Fitting a minibinder to a Pseudomonas HicB antitoxin

This site mixes acidic side chains, a few arginines, and aromatic and aliphatic groups spread over helices, strands and loops. A binder has to cover greasy surface without stranding charged groups away from water or a partner. The target is a HicB family antitoxin from a Pseudomonas type II toxin-antitoxin system, and the binder is a 63-residue design with two helices.

Target sequence: MNATLYLYPVLIHDDPDGLWLSCPDIPRTYGIGDDMVMALKSLHDGLETAFSFYVEEYVPIPTPSEPCVGQQTVCLSELSSIKVSTWNAFVASGLGRTELARQLGIATQAVDTLFDFLQDSHSPHLERAWAIVEASSSGNIE

Starting design: QEEEEEEEEKRFKKRIQKLKEYYLALYEYFASKGSKTMAIKVITEFQEALEILAIARIRRKKQ

Co-folded model of the target and the binder:
């Protein structure tokens, strides 16, 4: 089963003093490296770092703008894309961490691991969390 | 209780360490390229990131 992957538009800064990338949709993100391959890998790390702040502040993560024709993009990993989607649905659901934990049958601190962008781990509860938060937000269309 | 607080402290320290690693790499890169403006900017943003996490942690302890 293929997850929908997020593609964020990228700004390329090719100064005489170095190559670096930024993401207009997600402030305070940077990619660095001597070539585009390395800079894009670095930018992905920067995005995950920035996403962790949205989680800490309990706000939705901005989803990608439509890229201009020919614009460079960075593709989130499948895991990070699922985490972003689940987080945004969770915030929209209005449940709160304690109630999501209760419905999952796990400790509240285990809910925090679902949305930990700074660790490359896939919680076994992530997909069920998504199903719960989507169902809870279904009546909250407005 | 006491074990749950210790686990949260360990996660907080790991998060801080990951932030340090990310921003240190940025700083070293821009400094090595002579990009003083960007090197200062990333230090400032690292300080802001630490403040965000500290405020968030205080809020969680009060609740």
């Amino acid at each position: 089963m293929n997850a929908t992957l997020y593609l964020y538009p990228v700004l390329i800064h090719d100064d005489p003093d170095g190559l670096w990338l930024s993401c207009p949709d997600i402030p305070r993100t940077y990619g660095i490296g001597d070539d585009m391959v390395m800079a894009l890998k670095s930018l992905h790390d920067g995005l995950e770092t920035a996403f962790s702040f949205y989680v800490e502040e309990y706000v939705p993560i901005p989803t990608p703008s439509e890229p201009c024709v020919g614009q460079q993009t960075v593709c989130l990993s499948e895991l990070s894309s699922i985490k972003v989607s689940t987080w945004n649905a969770f915030v929209a659901s209005g449940l709160g961490r304690t109630e999501l934990a209760r419905q999952l049958g796990i400790a509240t601190q285990a809910v925090d691991t679902l949305f930990d962008f700074l660790q490359d781990s896939h919680s076994p509860h992530l997909e069920r969390a998504w199903a719960i938060v989507e169902a809870s937000s279904s009546g909250n269309i407005e | 209780q006491e074990e749950e607080e210790e686990e949260e402290e360990k996660r907080f320290k790991k998060r801080i360490q990951k932030l340090k690693e990310y921003y240190l790499a940025l700083y070293e890169y821009f400094a090595s390229k002579g990009s003083k403006t960007m090197a200062i900017k990333v230090i400032t943003e690292f300080q802001e990131a630490l403040e965000i996490l500290a405020i968030a942690r205080i809020r969680r302890k009060k609740q």

All structures and binding effects described here are computed, and none is measured. Each trial makes its replacements in the working design, the best one found up to that point, and is compared with it.

1. What do E45R and R59D do to the binder's second helix? E45 packs against target R28 and Y30 and hydrogen-bonds to the tyrosine, while R59 only grazes target E56. The pair is predicted to weaken binding, so the starting design stays. R45 merely brushes target P27 and Y30, and D59 finds no lasting partner. Losing the hydrogen bond and bringing a positive charge near target R28 may outweigh the contacts gained along the first helix.

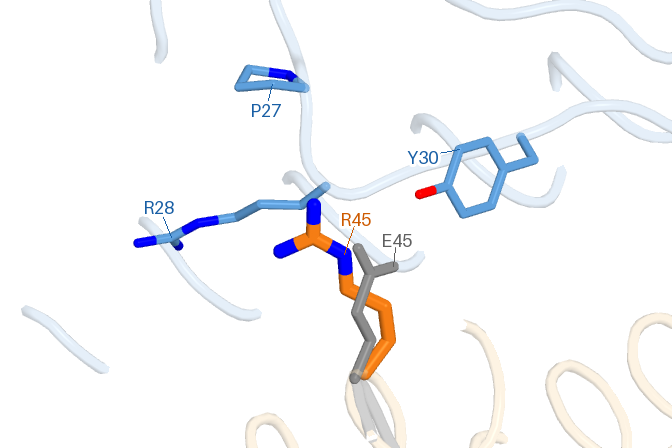
E45R is shown with target P27, R28 and Y30, with the old side chain in gray, the new one in orange and target residues in blue. These views use one predicted model apiece and draw its polar contacts as dashes; only those that persist from model to model count as bonds in the text.

2. How does the binder respond to K14R and A49L? K14 has only a glancing contact with target Q119, and A49 rests on target F53. The variant is superior by the score and becomes the working design. R14 forms a salt bridge with target D116, and L49 reaches target R28 as well as F53. Arginine's broad charged group and leucine's larger nonpolar surface could each help, and their shares cannot be separated.

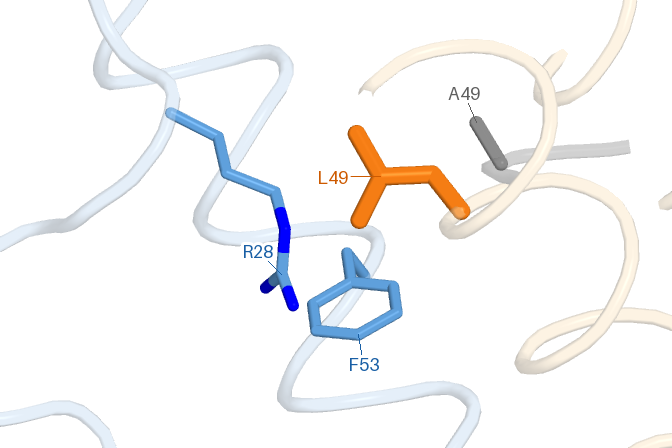
A49L is shown with target R28 and F53.

3. What follows from V42F and E45Q? Both original residues lie against target Y30, and E45 also hydrogen-bonds to it and packs on target R28. Binding is predicted to weaken, and neither replacement is kept. F42 still meets the tyrosine, but Q45 leaves it and bonds to the backbone of target R28, which binder Y23 and L49 no longer contact. As in trial 1, removing this glutamate may unsettle the local arrangement, though the bulkier F42 could also be responsible.

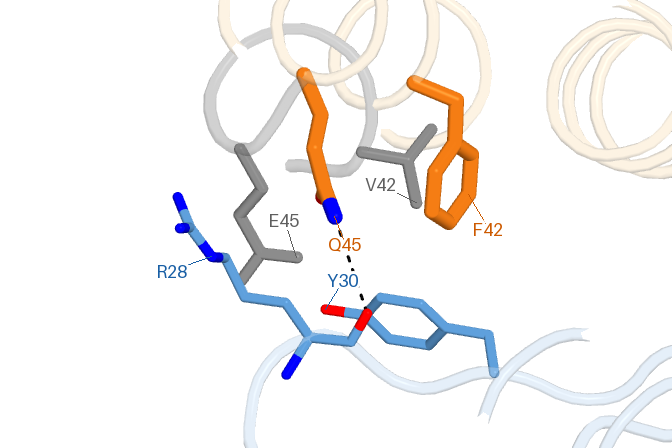
E45Q and V42F are shown with target R28 and Y30.

4. What is the effect of F30L with R59H? Binder F30, in the first helix, packs against target W20 and I32, while R59 skims target E57. The result is far inferior by the score and is dropped. L30 loses both packing partners and just grazes target D17, H59 makes no persistent contact, and binder Y29 loses its bond to the backbone of target L19. Leucine is hydrophobic too, but probably lacks the reach and flat face to fill the ring's place.

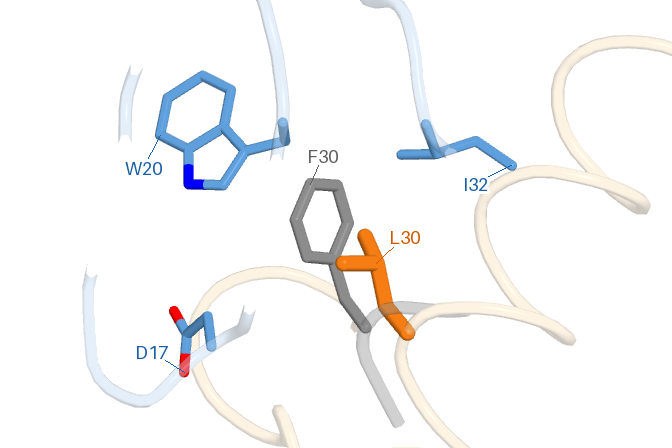
F30L is shown with target D17, W20 and I32.

5. How do the neighboring replacements Y29Q and F30I fare? Binder Y29 packs on target L19, I32 and G33 and hydrogen-bonds to the backbone of L19 and G33, while F30 covers target W20 and I32. Predicted binding weakens sharply, and the working design stands. The variant cannot be placed reliably on the target, so its contacts are unknown. Removing adjacent aromatic rings plausibly takes away much of the grip on these strand and loop residues.

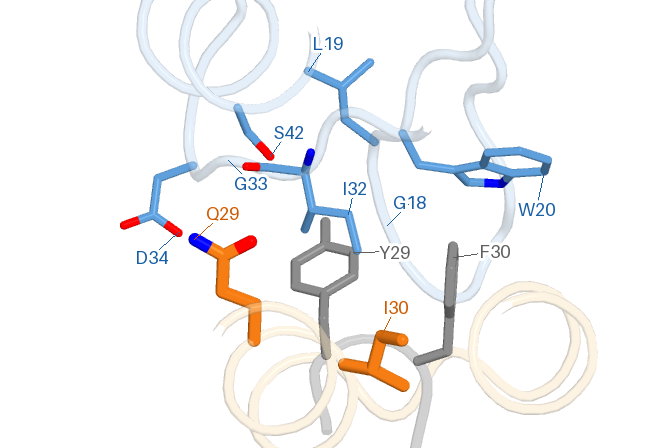
Y29Q and F30I are shown with target residues including L19, W20, I32 and G33.

6. What happens when F30N is paired with E45F? Binder F30 sits on target W20 and I32, and E45 meets target R28 and Y30. This design is much inferior by the score and is set aside. No dependable binding arrangement emerges. Asparagine is small and polar for a greasy patch, and phenylalanine cannot supply the glutamate's hydrogen bond, so either could contribute.

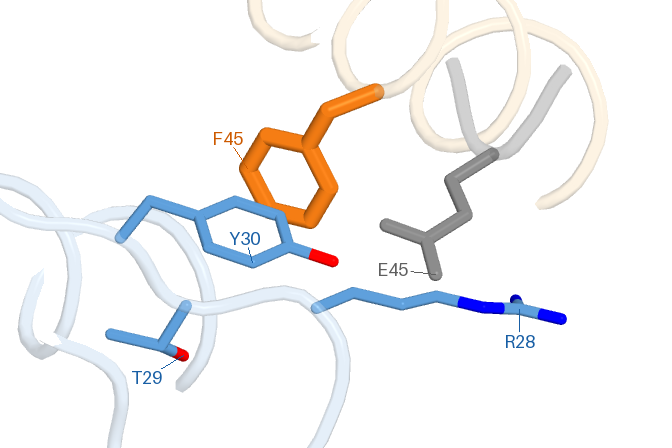
E45F is shown with target R28, T29 and Y30.

7. What comes of replacing two glutamates through E7K and E48Q? E7 lightly touches target Q109, and E48 forms a salt bridge with target R28. Predicted binding is about unchanged, so the working design stays. K7 has no regular partner and Q48 only brushes the arginine. The salt bridge seems dispensable here, perhaps because water competes for both charges.

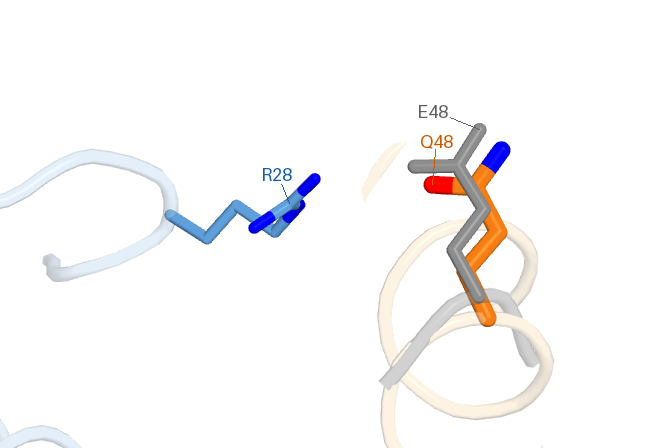
E48Q is shown with target R28.

8. Where do R11T and F30Q lead? R11 makes faint contacts with target Q109, D112, T113 and D116, while binder F30 packs on target W20 and I32. The pair is predicted to weaken binding greatly and is discarded. The model gives no trustworthy placement. Since R11 has so little contact, trading the ring for a polar amide is the likelier cause.

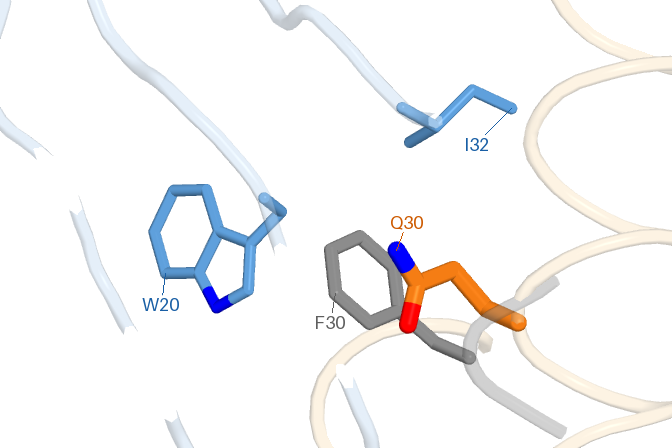
F30Q is shown with target W20 and I32.

9. What do E7F and K33R bring? E7 grazes target Q109, and binder K33 forms a salt bridge with target D34. The variant is roughly level by the score and is not adopted. F7 packs on target T113, and R33 keeps the bridge while leaning on target D17. Binder R15 gains hydrogen bonds to target S52, but packing on target E56 and E57 is lost, so gains and losses may cancel.

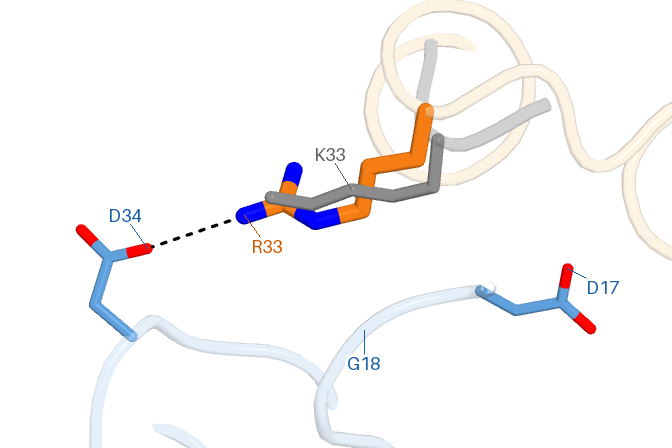
K33R is shown with target D17, G18 and D34.

10. How does the design take R15E together with F30L? R15 packs on target S52 and L118 and pairs with target E56, while binder F30 lies on target W20 and I32. Binding is predicted to weaken severely, and both replacements are left behind. The binder's position is too uncertain to read contacts from. E15 could repel target E56, but F30L also appears in the steep decline of trial 4, so the charge reversal cannot take the blame alone.

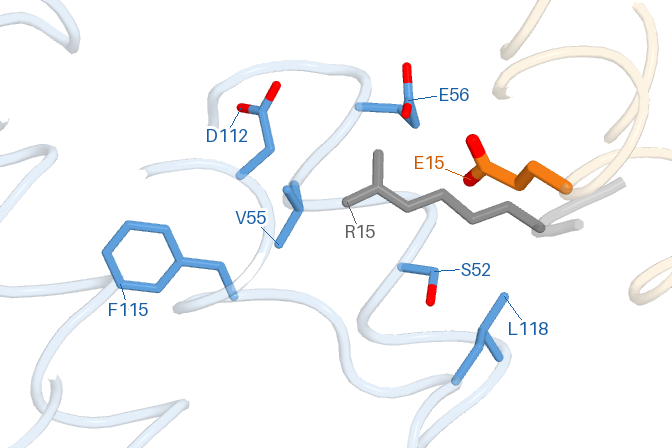
R15E is shown with target residues including S52, E56 and L118.

11. What changes with E8Y and S35N? E8 lies close to the like charge of target D112, and S35, in the loop between the binder's helices, rests on target D17. The pair is predicted to strengthen binding and enters the working design. Y8 has no steady partner, N35 still rests on target D17, and some packing on target E56 and E57 disappears. New contacts do not explain the gain, though relief of charge repulsion might.

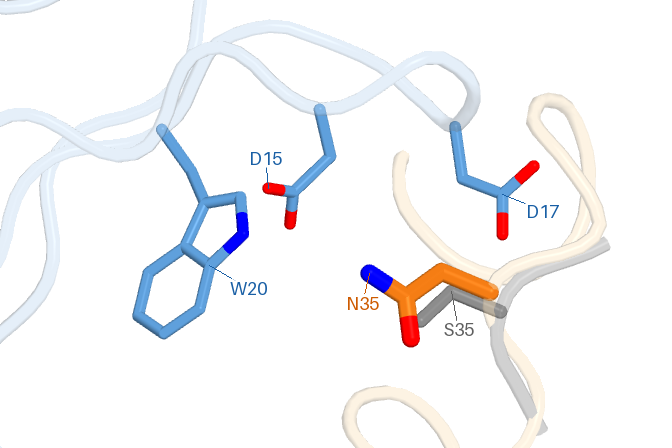
S35N is shown with target D15, D17 and W20.

12. What do E4L and E7Q do near the start of the first helix? E4 packs on target Q109, and E7 has no consistent contact. The score hardly moves, and the working design is retained. L4 packs on the same glutamine, Q7 stays free, and binder R11 shifts its salt bridge from target D112 to D116. Neither glutamate's charge appears to matter much.

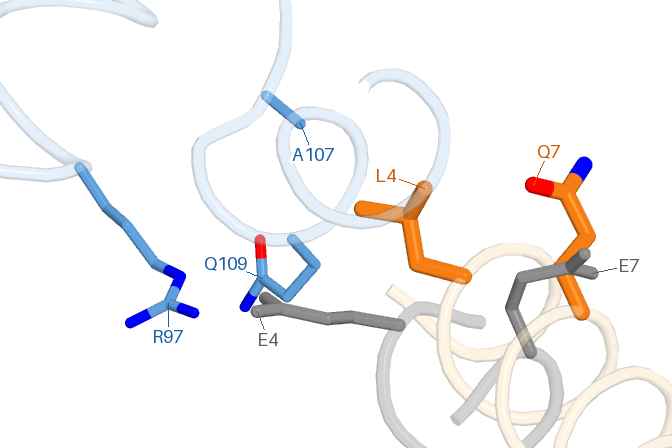
E4L and E7Q are shown with target R97, A107 and Q109.

13. What results from K18P and L26I? K18 lies against target L118, and L26 against target Y30 and I32. The variant is inferior by the score and is not kept. Both new residues hold the same partners, but binder F30 loses contact with target I32. Proline removes a backbone hydrogen bond within a helix, and isoleucine branches close to the backbone, so either might distort the fit.

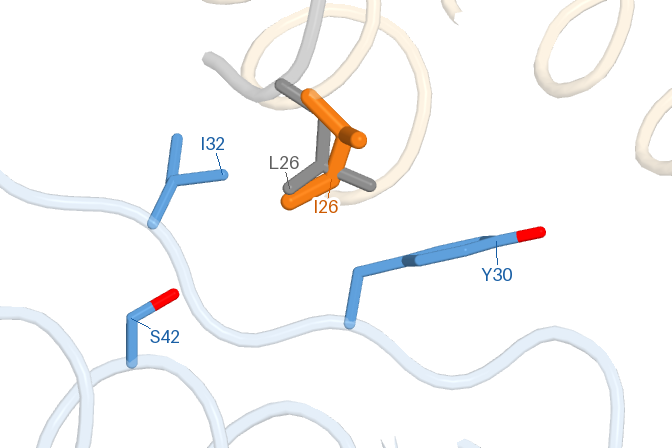
L26I is shown with target Y30, I32 and S42.

14. How do F30V and K41L play out? Binder F30 packs on target W20 and I32, while K41 has only slight contact with target Y30. Predicted binding weakens markedly, leaving the working design in place. No reliable complex is found. Valine is probably too short to stand in for the ring, which fits the results with leucine and isoleucine.

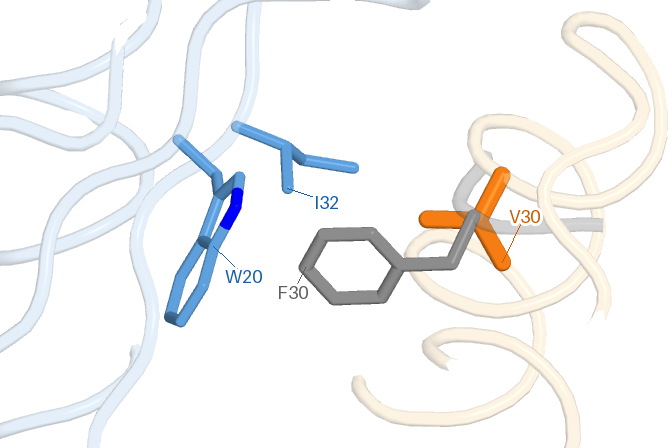
F30V is shown with target W20 and I32.

15. What about Y29F combined with K33R? Binder Y29 bonds to the backbone of target L19 and G33 and packs on them and on I32, while K33 touches target D17 and G18 and pairs with D34. Predicted binding stays much the same, and the pair is not carried forward. F29 keeps only target I32, and R33 only target D17. The lost hydrogen bonds and salt bridge seem to add little net benefit, perhaps because water can satisfy the same groups.

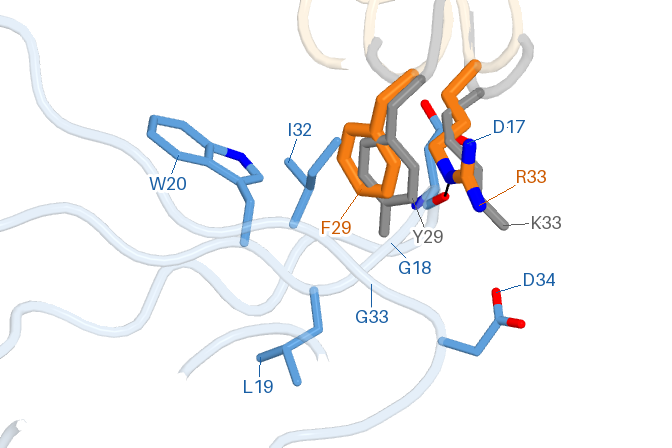
Y29F and K33R are shown with target residues including D17, L19, I32, G33 and D34.

16. What is the outcome of R15L and Y22Q? R15 forms a salt bridge with target E56 and packs on target L118, while Y22 bonds to the backbone of target Y30 and packs on target G46. This variant is superior by the score and becomes the working design. L15 packs on target S52, E56 and L118, and Q22 hydrogen-bonds to target T49 and the backbone of D45. Binder Y8 now bonds to target E56, which may make up for the missing bridge. The pair seems to fit the target's helix better, although neither replacement is tested alone.

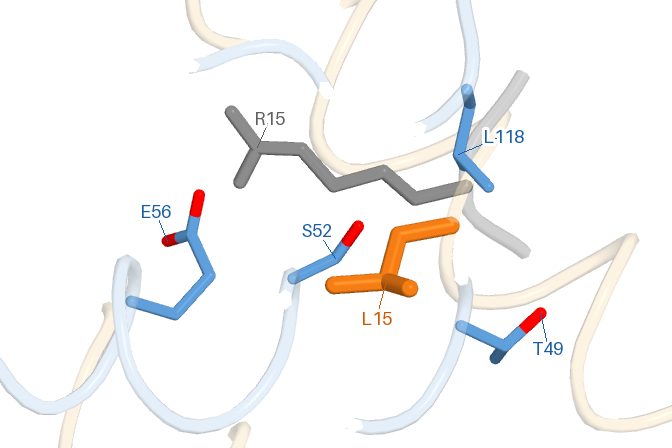
R15L is shown with target T49, S52, E56 and L118.

17. What do the lysines of E4K and R11K do? E4 packs on target T108 and Q109 and bonds to Q109 through its own backbone, while R11 packs and pairs with target D112. The two designs are about even by the score, so the working design remains. K4 keeps the backbone bond, which needs no particular side chain, and K11 rests on target D116 without a salt bridge. That bridge appears to be optional here.

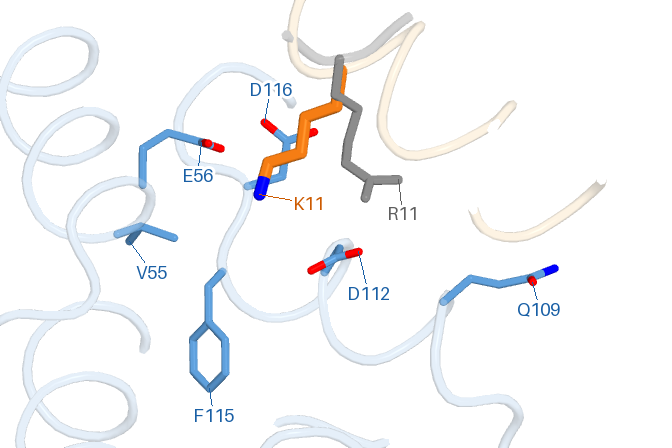
R11K is shown with target residues including Q109, D112 and D116.

The best design overall comes from trial 16 and carries E8Y, K14R, R15L, Y22Q, S35N and A49L. It is far superior to the starting design by the score, and its interface is predicted with confidence.

Final design: QEEEEEEYEKRFKRLIQKLKEQYLALYEYFASKGNKTMAIKVITEFQELLEILAIARIRRKKQ

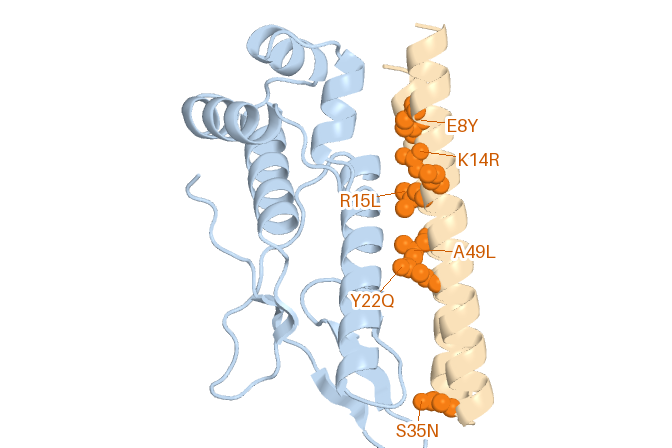
The whole final complex is shown with the target in pale blue, the binder in pale orange and the side chains that differ from the start as orange spheres.

Above all, the predictions favor phenylalanine at binder position 30, against target W20 and I32. Every variant with an aliphatic or polar residue there fares far worse, though each also carries another replacement. Around it, they favor an aromatic ring at 29, with or without the hydroxyl, and nonpolar L26 and M38 over target Y30. Glutamate is preferred at binder position 45, beside target R28 and Y30.

Elsewhere, the favored binder residues, all introduced in pairs, are leucine at 49 on target F53, leucine at 15 near target L118, glutamine at 22 bonding to target T49, arginine at 14 facing target D116, and tyrosine at 8 with asparagine at 35. Binder positions 4 and 7 look tolerant, and the salt bridges from 11, 33 and 48 can each be lost with little predicted effect. The predictions argue against shrinking the ring at 30 or replacing the glutamate at 45 and, less firmly, against proline within the first helix or acidic side chains facing the target's own acids.